# Designing a minibinder for archaeal adenylosuccinate synthetase

Target: MTSKDVCAAAICSDVGLGPKKVNEVILVFKSFITRVGEGPLENELSLEEIEKRNLKEFGSVTGRLRRVAPFNFNLAKRAIMLNSATSIALTKLDILFPEAKGIREYKELPSKAKEFVEEIEKRLKIPVTYIGTGPDAFDMIDRRYDH

Starting binder: EEEEEDEFELVATLIVDDYAILFLRDPDKDKYVIVVFDTDNGREIREEAGASSSREEVKKAALEVMAELLAELDKYTVKFLQRIFDLLWDRLLS

Predicted complex (target, then binder):
């Protein structure tokens, strides 16, 4: 993904729409990385590790098994800088931590899943405001407000 | 060839993979514009929800447009994005 031209104000200018106010720029990250194409992928998991952790995904067009790697903090930091992101939406947490599946309140997340989210917030220095915990639209934790 | 830009409030920008999704509102006309920009292919798609529909019909149409424009993403991700839109929309209605 190239983020050089992905900025809300720049896109508005490109399409002839001048924004009066810019409220939020939300980066959507999966809890792990998948990729079909060739090229380097930092800390890429072996097929054995993918199977053990139940992380198999297939390309929607090619049908090929996607390459998998852990969440990459350096790539995320770059994306935040290039897009002036204000928050993160973190999806597929239930795939990485099966015990998180279907949880809709942050306080109910398993400790290891909470630690993962909190590490992201600590290292990236912006909040994780939405967390996907399942394939149902309502399998989401909304952290924008403390109730 | 326009000399002026239309002025909208940019409510939210969602950046996912090679897509940027912009939600723009004209506060005077209760009108919404969704722009999906495919950064990898340099392609844009613009959809507008008009003022002739109820707010709920506009919301529903916008969610359907997102599903169509983002068909390359897996269904889990599309539903996640649609839910975020739903929550942002409800905040604006309060």
């Amino acid at each position: 993904m190239t983020s050089k031209d992905v900025c809300a104000a720049a896109i508005c200018s490109d399409v002839g729409l001048g924004p009066k106010k810019v409220n939020e720029v939300i980066l959507v990250f999966k809890s792990f990385i998948t990729r079909v194409g060739e090229g380097p992928l930092e800390n890429e998991l072996s097929l054995e590790e993918i199977e053990k952790r139940n992380l198999k995904e297939f390309g929607s067009v090619t049908g090929r098994l996607r390459r998998v790697a852990p969440f990459n903090f350096n790539l995320a930091k770059r994306a935040i800088m290039l897009n002036s992101a204000t928050s993160i939406a973190l999806t597929k947490l239930d795939i990485l931590f099966p015990e998180a599946k279907g949880i809709r309140e942050y306080k109910e997340l398993p400790s290891k899943a909470k630690e993962f989210v909190e590490e992201i917030e600590k290292r990236l220095k912006i909040p994780v405001t939405y967390i996907g915990t399942g394939p149902d639209a309502f399998d989401m934790i909304d952290r924008r407000y403390d109730h | 060839e326009e000399e002026e830009e239309d002025e909208f409030e940019l409510v939210a920008t969602l950046i996912v993979d090679d897509y940027a999704i912009l939600f723009l509102r004209d506060p005077d006309k209760d009108k919404y514009v969704i722009v999906v920009f495919d950064t990898d292919n340099g392609r844009e798609i613009r959809e507008e929800a008009g003022a002739s529909s109820s707010r709920e019909e506009v919301k529903k149409a916008a969610l359907e447009v997102m599903a169509e424009l983002l068909a390359e993403l897996d269904k889990y991700t599309v539903k996640f994005l649609q839910r975020i839109f739903d929550l942002l929309w409800d905040r604006l209605l309060s």

Every structure and every effect on binding described here comes from computation, not from experiment.

## The first strand and its surroundings

Mutant 1. How does the starting binder, the initial reference, respond to T13I, I15L, L24F and F80K? Its T13 and I15 pair through their backbones with the target's E24–V28 strand, L24 touches target L17, and F80 nestles among target V28, A89–T91, Y130–G132 and M140.

Result: The set is predicted to be harmless but no help, so the reference stands. Strand pairing persists, and I13 reaches target A8. K80 gives up most of the ring's contacts but hydrogen-bonds to the backbone of target G134, D136 and D139, which may compensate.

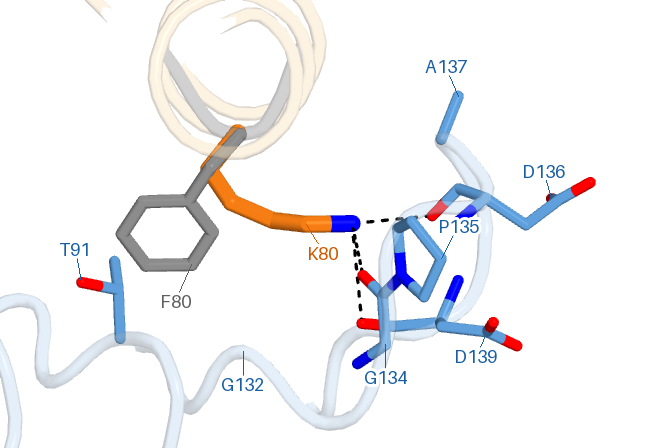
F80K near target T91, G132, G134, D136 and D139, with the old side chain gray, the new one orange and target residues blue. In every panel, a dashed line is a polar contact in that particular model; the text counts only contacts that most of the models share.

Mutant 2. What follows from E5L, L14I and D17E? Binder E5 has no lasting target contact, L14 rests against target I26, and D17 grazes target M1.

Result: A predicted gain makes this the reference. L5 brushes target V15–L17, I14 retains target I26, and E17 skims target T2 and V6. Leucine may suit that nonpolar patch better than glutamate, but such light contacts explain little.

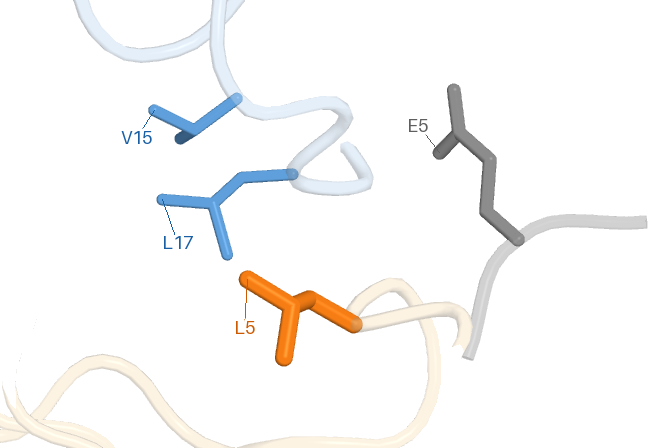
E5L beside target V15 and L17, with the old binder laid onto the new pose.

Mutant 3. What about D6I, I15E, D74N and I84E? Binder D6 lightly touches target G16, G18 and K20. I15 lies against target V6 and L27, D74 forms a salt bridge with target K92, and I84 meets target Y130.

Result: The predicted loss is large, and the binder cannot be placed reliably. Putting charges at two hydrophobic contacts while removing a salt bridge is a plausible cause, though the effects cannot be separated.

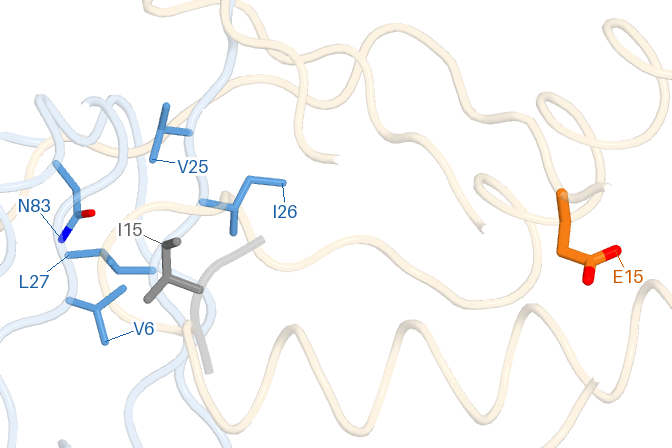
I15E among target V6, L27 and N83, with the mutant laid onto the reference's pose.

Mutant 4. How do L10V, T13L, T39L and L88E fare? Binder L10 touches target L17, and T13 contacts target V25 within the paired strand. T39 meets target K4, V6 and I11, and L88 leans on target I26.

Result: Together they are predicted to be helpful, and all enter the reference. V10 adds target K21 and V22, L13 adds target A8, I11 and V22, and L39 keeps only target V6. E88 hydrogen-bonds to target Y130, although it sits near the like-charged target E24. Fuller hydrophobic packing along the strand probably contributes.

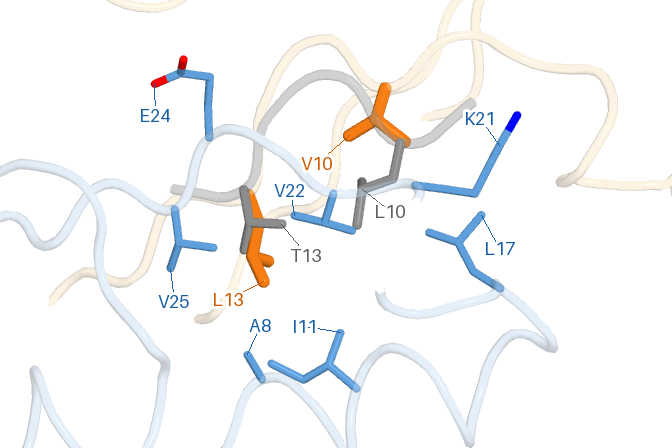
T13L and L10V against target A8, I11, L17, K21, V22 and V25.

## The third helix and the face of the sheet

Mutant 5. What do I15L and Y76E do? Binder I15 contacts target V6, L27 and N83. Y76 lies against target K92, D94, G134 and P135, hydrogen-bonding to D94 and nearby backbone.

Result: The pair is predicted to be harmful and is dropped. L15 keeps the same partners, whereas E76 loses the hydrogen bonds and brings a negative charge close to target D94. That makes Y76E the likelier cause.

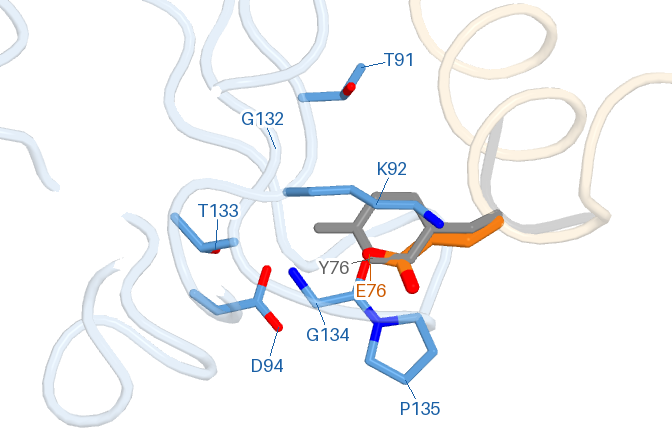
Y76E beside target K92, D94, G134 and P135.

Mutant 6. Where do A20N and E88D lead? Binder A20 touches target I11, while E88 touches target I26 and hydrogen-bonds to target Y130.

Result: They bring a large predicted loss, leaving the reference unchanged. D88 keeps the hydrogen bond and gains a salt bridge with target R144, but no longer reaches target I26. N20 still meets target I11, which binder L13 now loses. A polar amide may disturb that hydrophobic cluster.

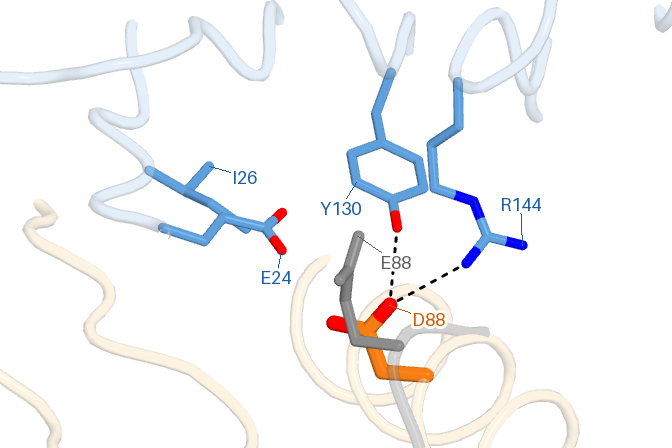
E88D among target E24, I26, Y130 and R144.

Mutant 7. What happens with F37I and L81Y? Binder F37 covers target I11 and V15, and L81 only grazes target V28.

Result: This mutant is predicted to be very harmful and is set aside. I37 keeps only target V15, and Y81 finds no lasting partner. Binder L13 loses target I11 as I15 and L39 pick it up. Removing the ring may rearrange this cluster unfavorably, though the bulkier Y81 could also matter.

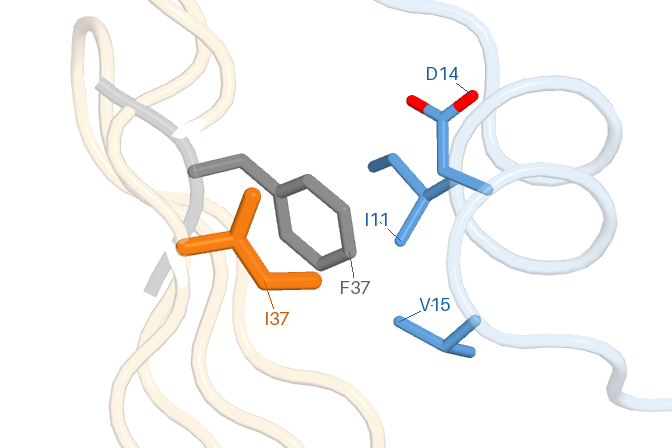
F37I facing target I11, D14 and V15.

Mutant 8. How does the binder take F8N, D18S, A20E and Y76L? Its F8 makes a backbone hydrogen bond to target K21, D18 touches target T2, A20 meets target I11, and Y76 is hydrogen-bonded at target D94.

Result: A predicted loss keeps these out of the reference. N8 loses its contact, S18 just brushes target V6, and L76 retains only target P135. E20 gains hydrogen bonds to the backbone of target C7 and I11, but binder L13 stops pairing with target E24. Weakening both the strand and the tyrosine site probably outweighs the new bonds.

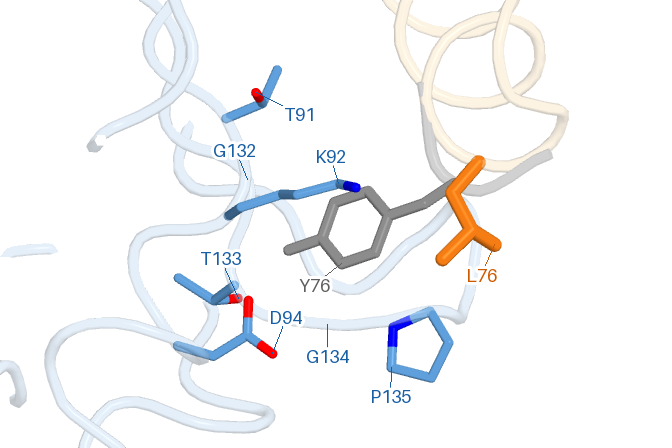
Y76L near target K92, D94, G134 and P135.

Mutant 9. What comes of A12R, F37L and F80L? Binder A12 skims target E24 and I26, F37 covers target I11 and V15, and F80 occupies the patch around target T91 and M140.

Result: The combination is predicted to be harmful and is not kept. R12 forms a salt bridge with target E24, but L37 makes only faint contact and L80 keeps just target T91, G132 and M140. Binder V11 also takes over target K21 and V22 from V10. Thinner packing and a shifted strand may both contribute.

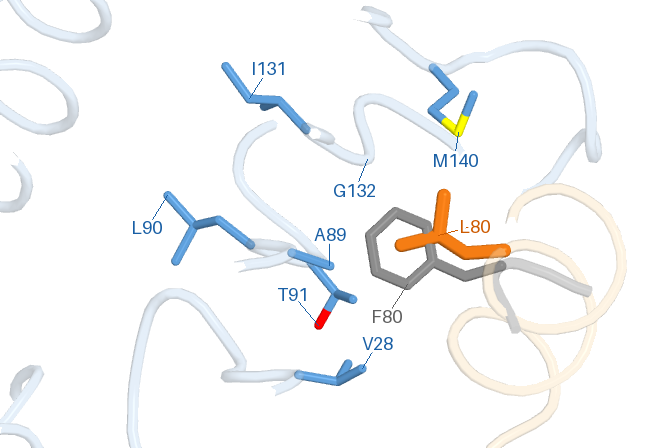
F80L among target V28, A89, T91, G132 and M140.

## The first helix, the loops and the Y130 patch

Mutant 10. What is the effect of E2R and F23I, at two binder positions without lasting target contacts?

Result: The pair is predicted to be helpful and becomes the reference. R2 hydrogen-bonds to the backbone of target D14 and lies against target V15, while I23 stays clear of the target. Binder I45 now touches target D14, and binder E44 is no longer close to it. A more positive surface plausibly suits this acidic spot, though F23I could act through the fold.

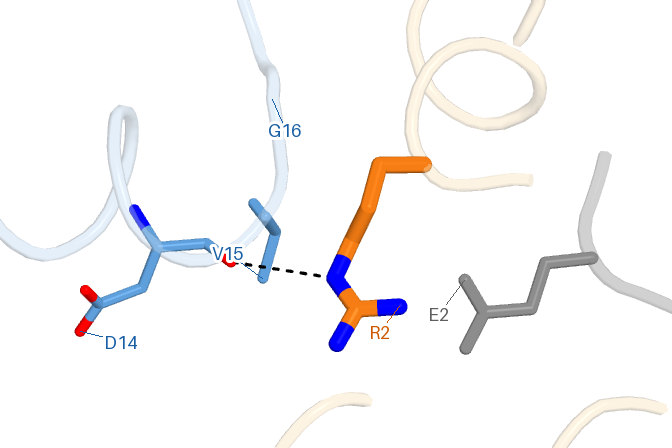
E2R beside target D14, V15 and G16, with the old binder laid onto the new pose.

Mutant 11. How do G42Y and I84V compare with the reference? Binder G42 has no persistent target contact, and I84 rests on target Y130.

Result: They give a predicted loss and are discarded. Y42 finds no partner, V84 still touches target Y130, and binder F80 loses target L90. The shorter valine may loosen the helix's packing, or the loop may need glycine's flexibility.

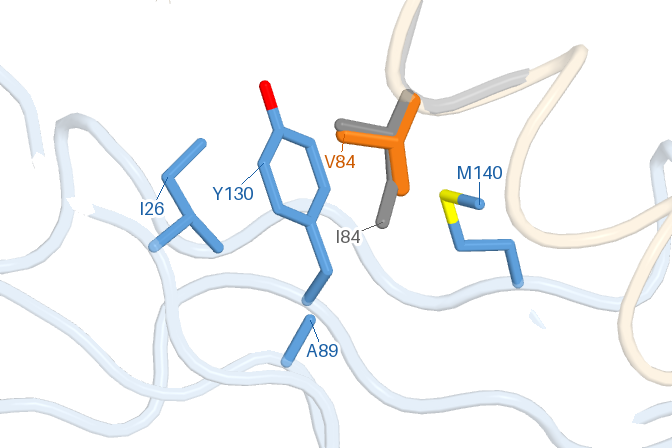
I84V near target I26, A89, Y130 and M140.

Mutant 12. What do L22I, K79Q, I84V and R91W change? Binder L22 touches target L17, K79 touches target A137, and I84 meets target Y130. R91 lies against target E24, near the like-charged target R144.

Result: The predicted loss is large, so the reference stays. I22 switches to target I11 and V15, and V84 keeps target Y130. Q79 only grazes target P135, as W91 does target R144 and Y145. Reduced contact along the third helix is a possible cause.

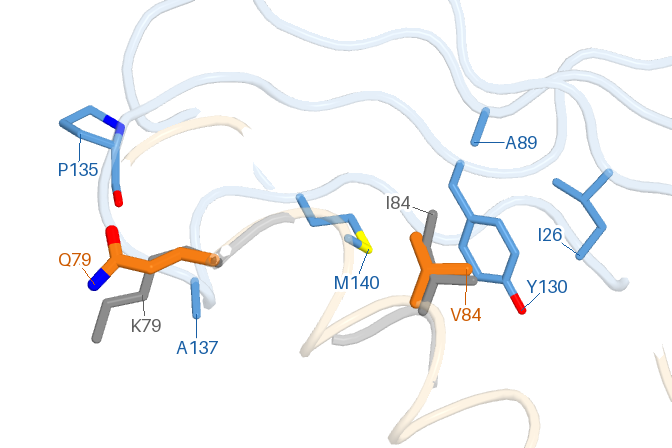
I84V and K79Q near target Y130, P135, A137 and M140.

Mutant 13. What about V11L and E72S? Binder V11 lightly touches target E24, and E72 brushes target S60.

Result: These are predicted to be harmful and are left out. L11 remains marginal, S72 gains a backbone hydrogen bond to target S60, and binder I45 loses target D14. The contacts offer no clear explanation.

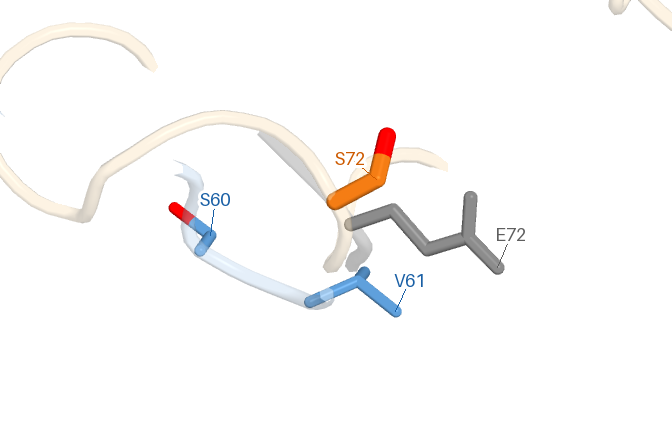
E72S beside target S60 and V61.

## The K92–D94 site and the paired strand

Mutant 14. How does Y76E fare alongside I84V? Binder Y76 hydrogen-bonds to target D94 and the backbone of target G134, while I84 contacts target Y130.

Result: The outcome is a predicted loss, and neither is kept. E76 trades those bonds for likely repulsion from target D94. V84 retains its partner, but binder F80 loses target L90, as in mutant 11. Both mutations may contribute.

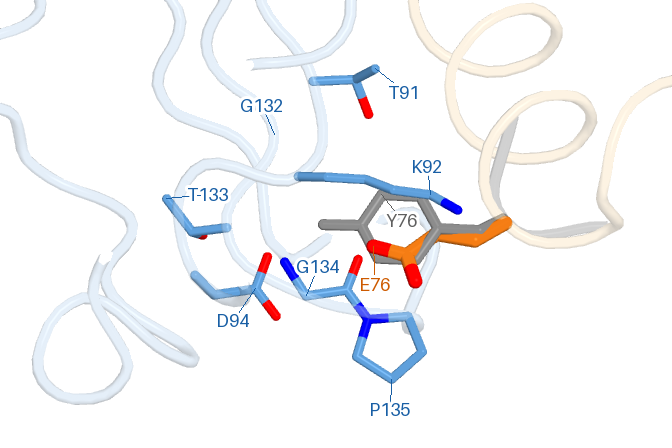
Y76E among target K92, D94, G134 and P135.

Mutant 15. What follows from F8W, L13M, V35I and E88W? Binder F8 bonds through its backbone to target K21, and L13 contacts target A8, I11, V22 and V25. V35 skims target V15, and E88 meets target I26 and Y130.

Result: The set is predicted to be strongly harmful and is dropped. W8 merely brushes target K21, M13 loses target V25, and I35 stays peripheral. W88 keeps a hydrogen bond to target Y130, but binder I14 loses target I26. The larger side chains may unsettle the strand's fit.

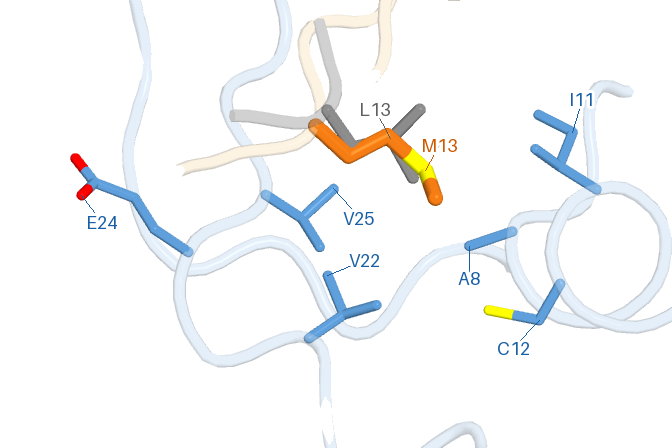
L13M among target A8, I11, V22 and V25.

Mutant 16. What does pairing V11L with Y76E do? Binder V11 grazes target E24, and Y76 is hydrogen-bonded to target D94 and G134.

Result: A large predicted loss leaves the reference in place. L11 adds nothing, E76 again faces target D94 without the hydrogen bonds, and binder K79 loses target A137. Since V11L also accompanies the loss in mutant 13, it may carry its own cost, which its contacts do not explain.

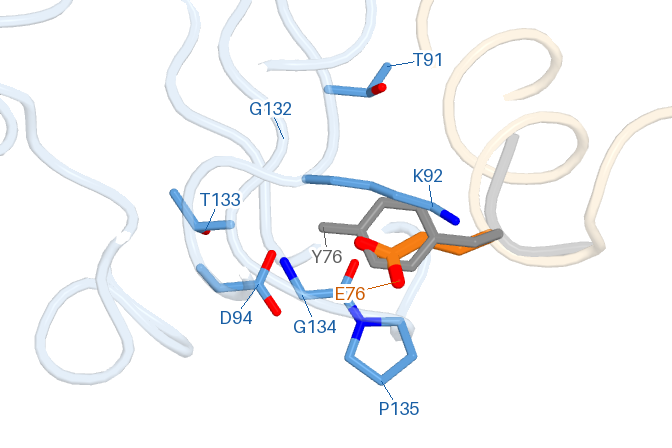
Y76E next to target K92, D94, G134 and P135.

Mutant 17. How do A67G and Y76E fare? Binder A67 sits in the second helix without lasting target contact, while Y76 bonds to target D94 and G134.

Result: This pair is predicted to be harmful and is not adopted. G67 makes no contact either, and E76 once more sets acid beside acid. That repulsion is the likely cause, although glycine could also weaken the helix.

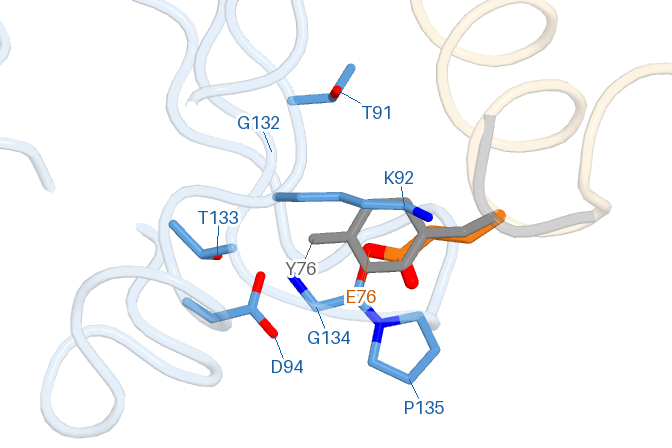
Y76E shown with target K92, D94, G134 and P135.

## What the target wants

The best design is mutant 10, a large predicted gain over the start, with a confidently modelled interface. It carries E2R, E5L, L10V, T13L, L14I, D17E, F23I, T39L and L88E.

Final binder: EREELDEFEVVALIIVEDYAILILRDPDKDKYVIVVFDLDNGREIREEAGASSSREEVKKAALEVMAELLAELDKYTVKFLQRIFDLEWDRLLS

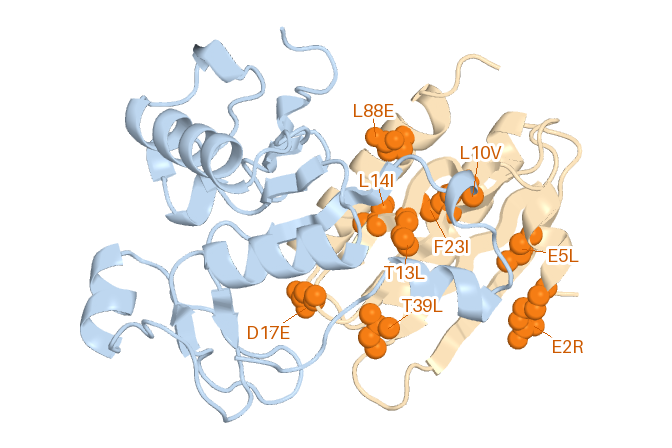
The final complex, with the target pale blue, the binder pale orange and side chains that differ from the start as orange spheres.

Mutations always come in groups, so preferences at single positions are inferences. The predictions favor a binder strand that pairs with target E24–V28 through positions 13 and 15, with aliphatic side chains at 10 and 13–15. Beside it, they favor small A20 and aromatic F37 against target I11, and L5, F37 and R2 around target D14 and V15.

In the binder's third helix, the clearest preference is tyrosine at 76, whose ring and hydroxyl can both pack and donate a hydrogen bond near target D94. Every mutant replacing it shows a predicted loss. The favored design also has D74 opposite target K92, with I84 and E88 against target Y130. F80 makes broad contact, although one mutant with lysine there is predicted to be harmless.

The predictions argue against an acid at binder position 76, charges at the hydrophobic positions 15 and 84, and shorter side chains at 37 and 84. They also caution against trading close packing for a new salt bridge.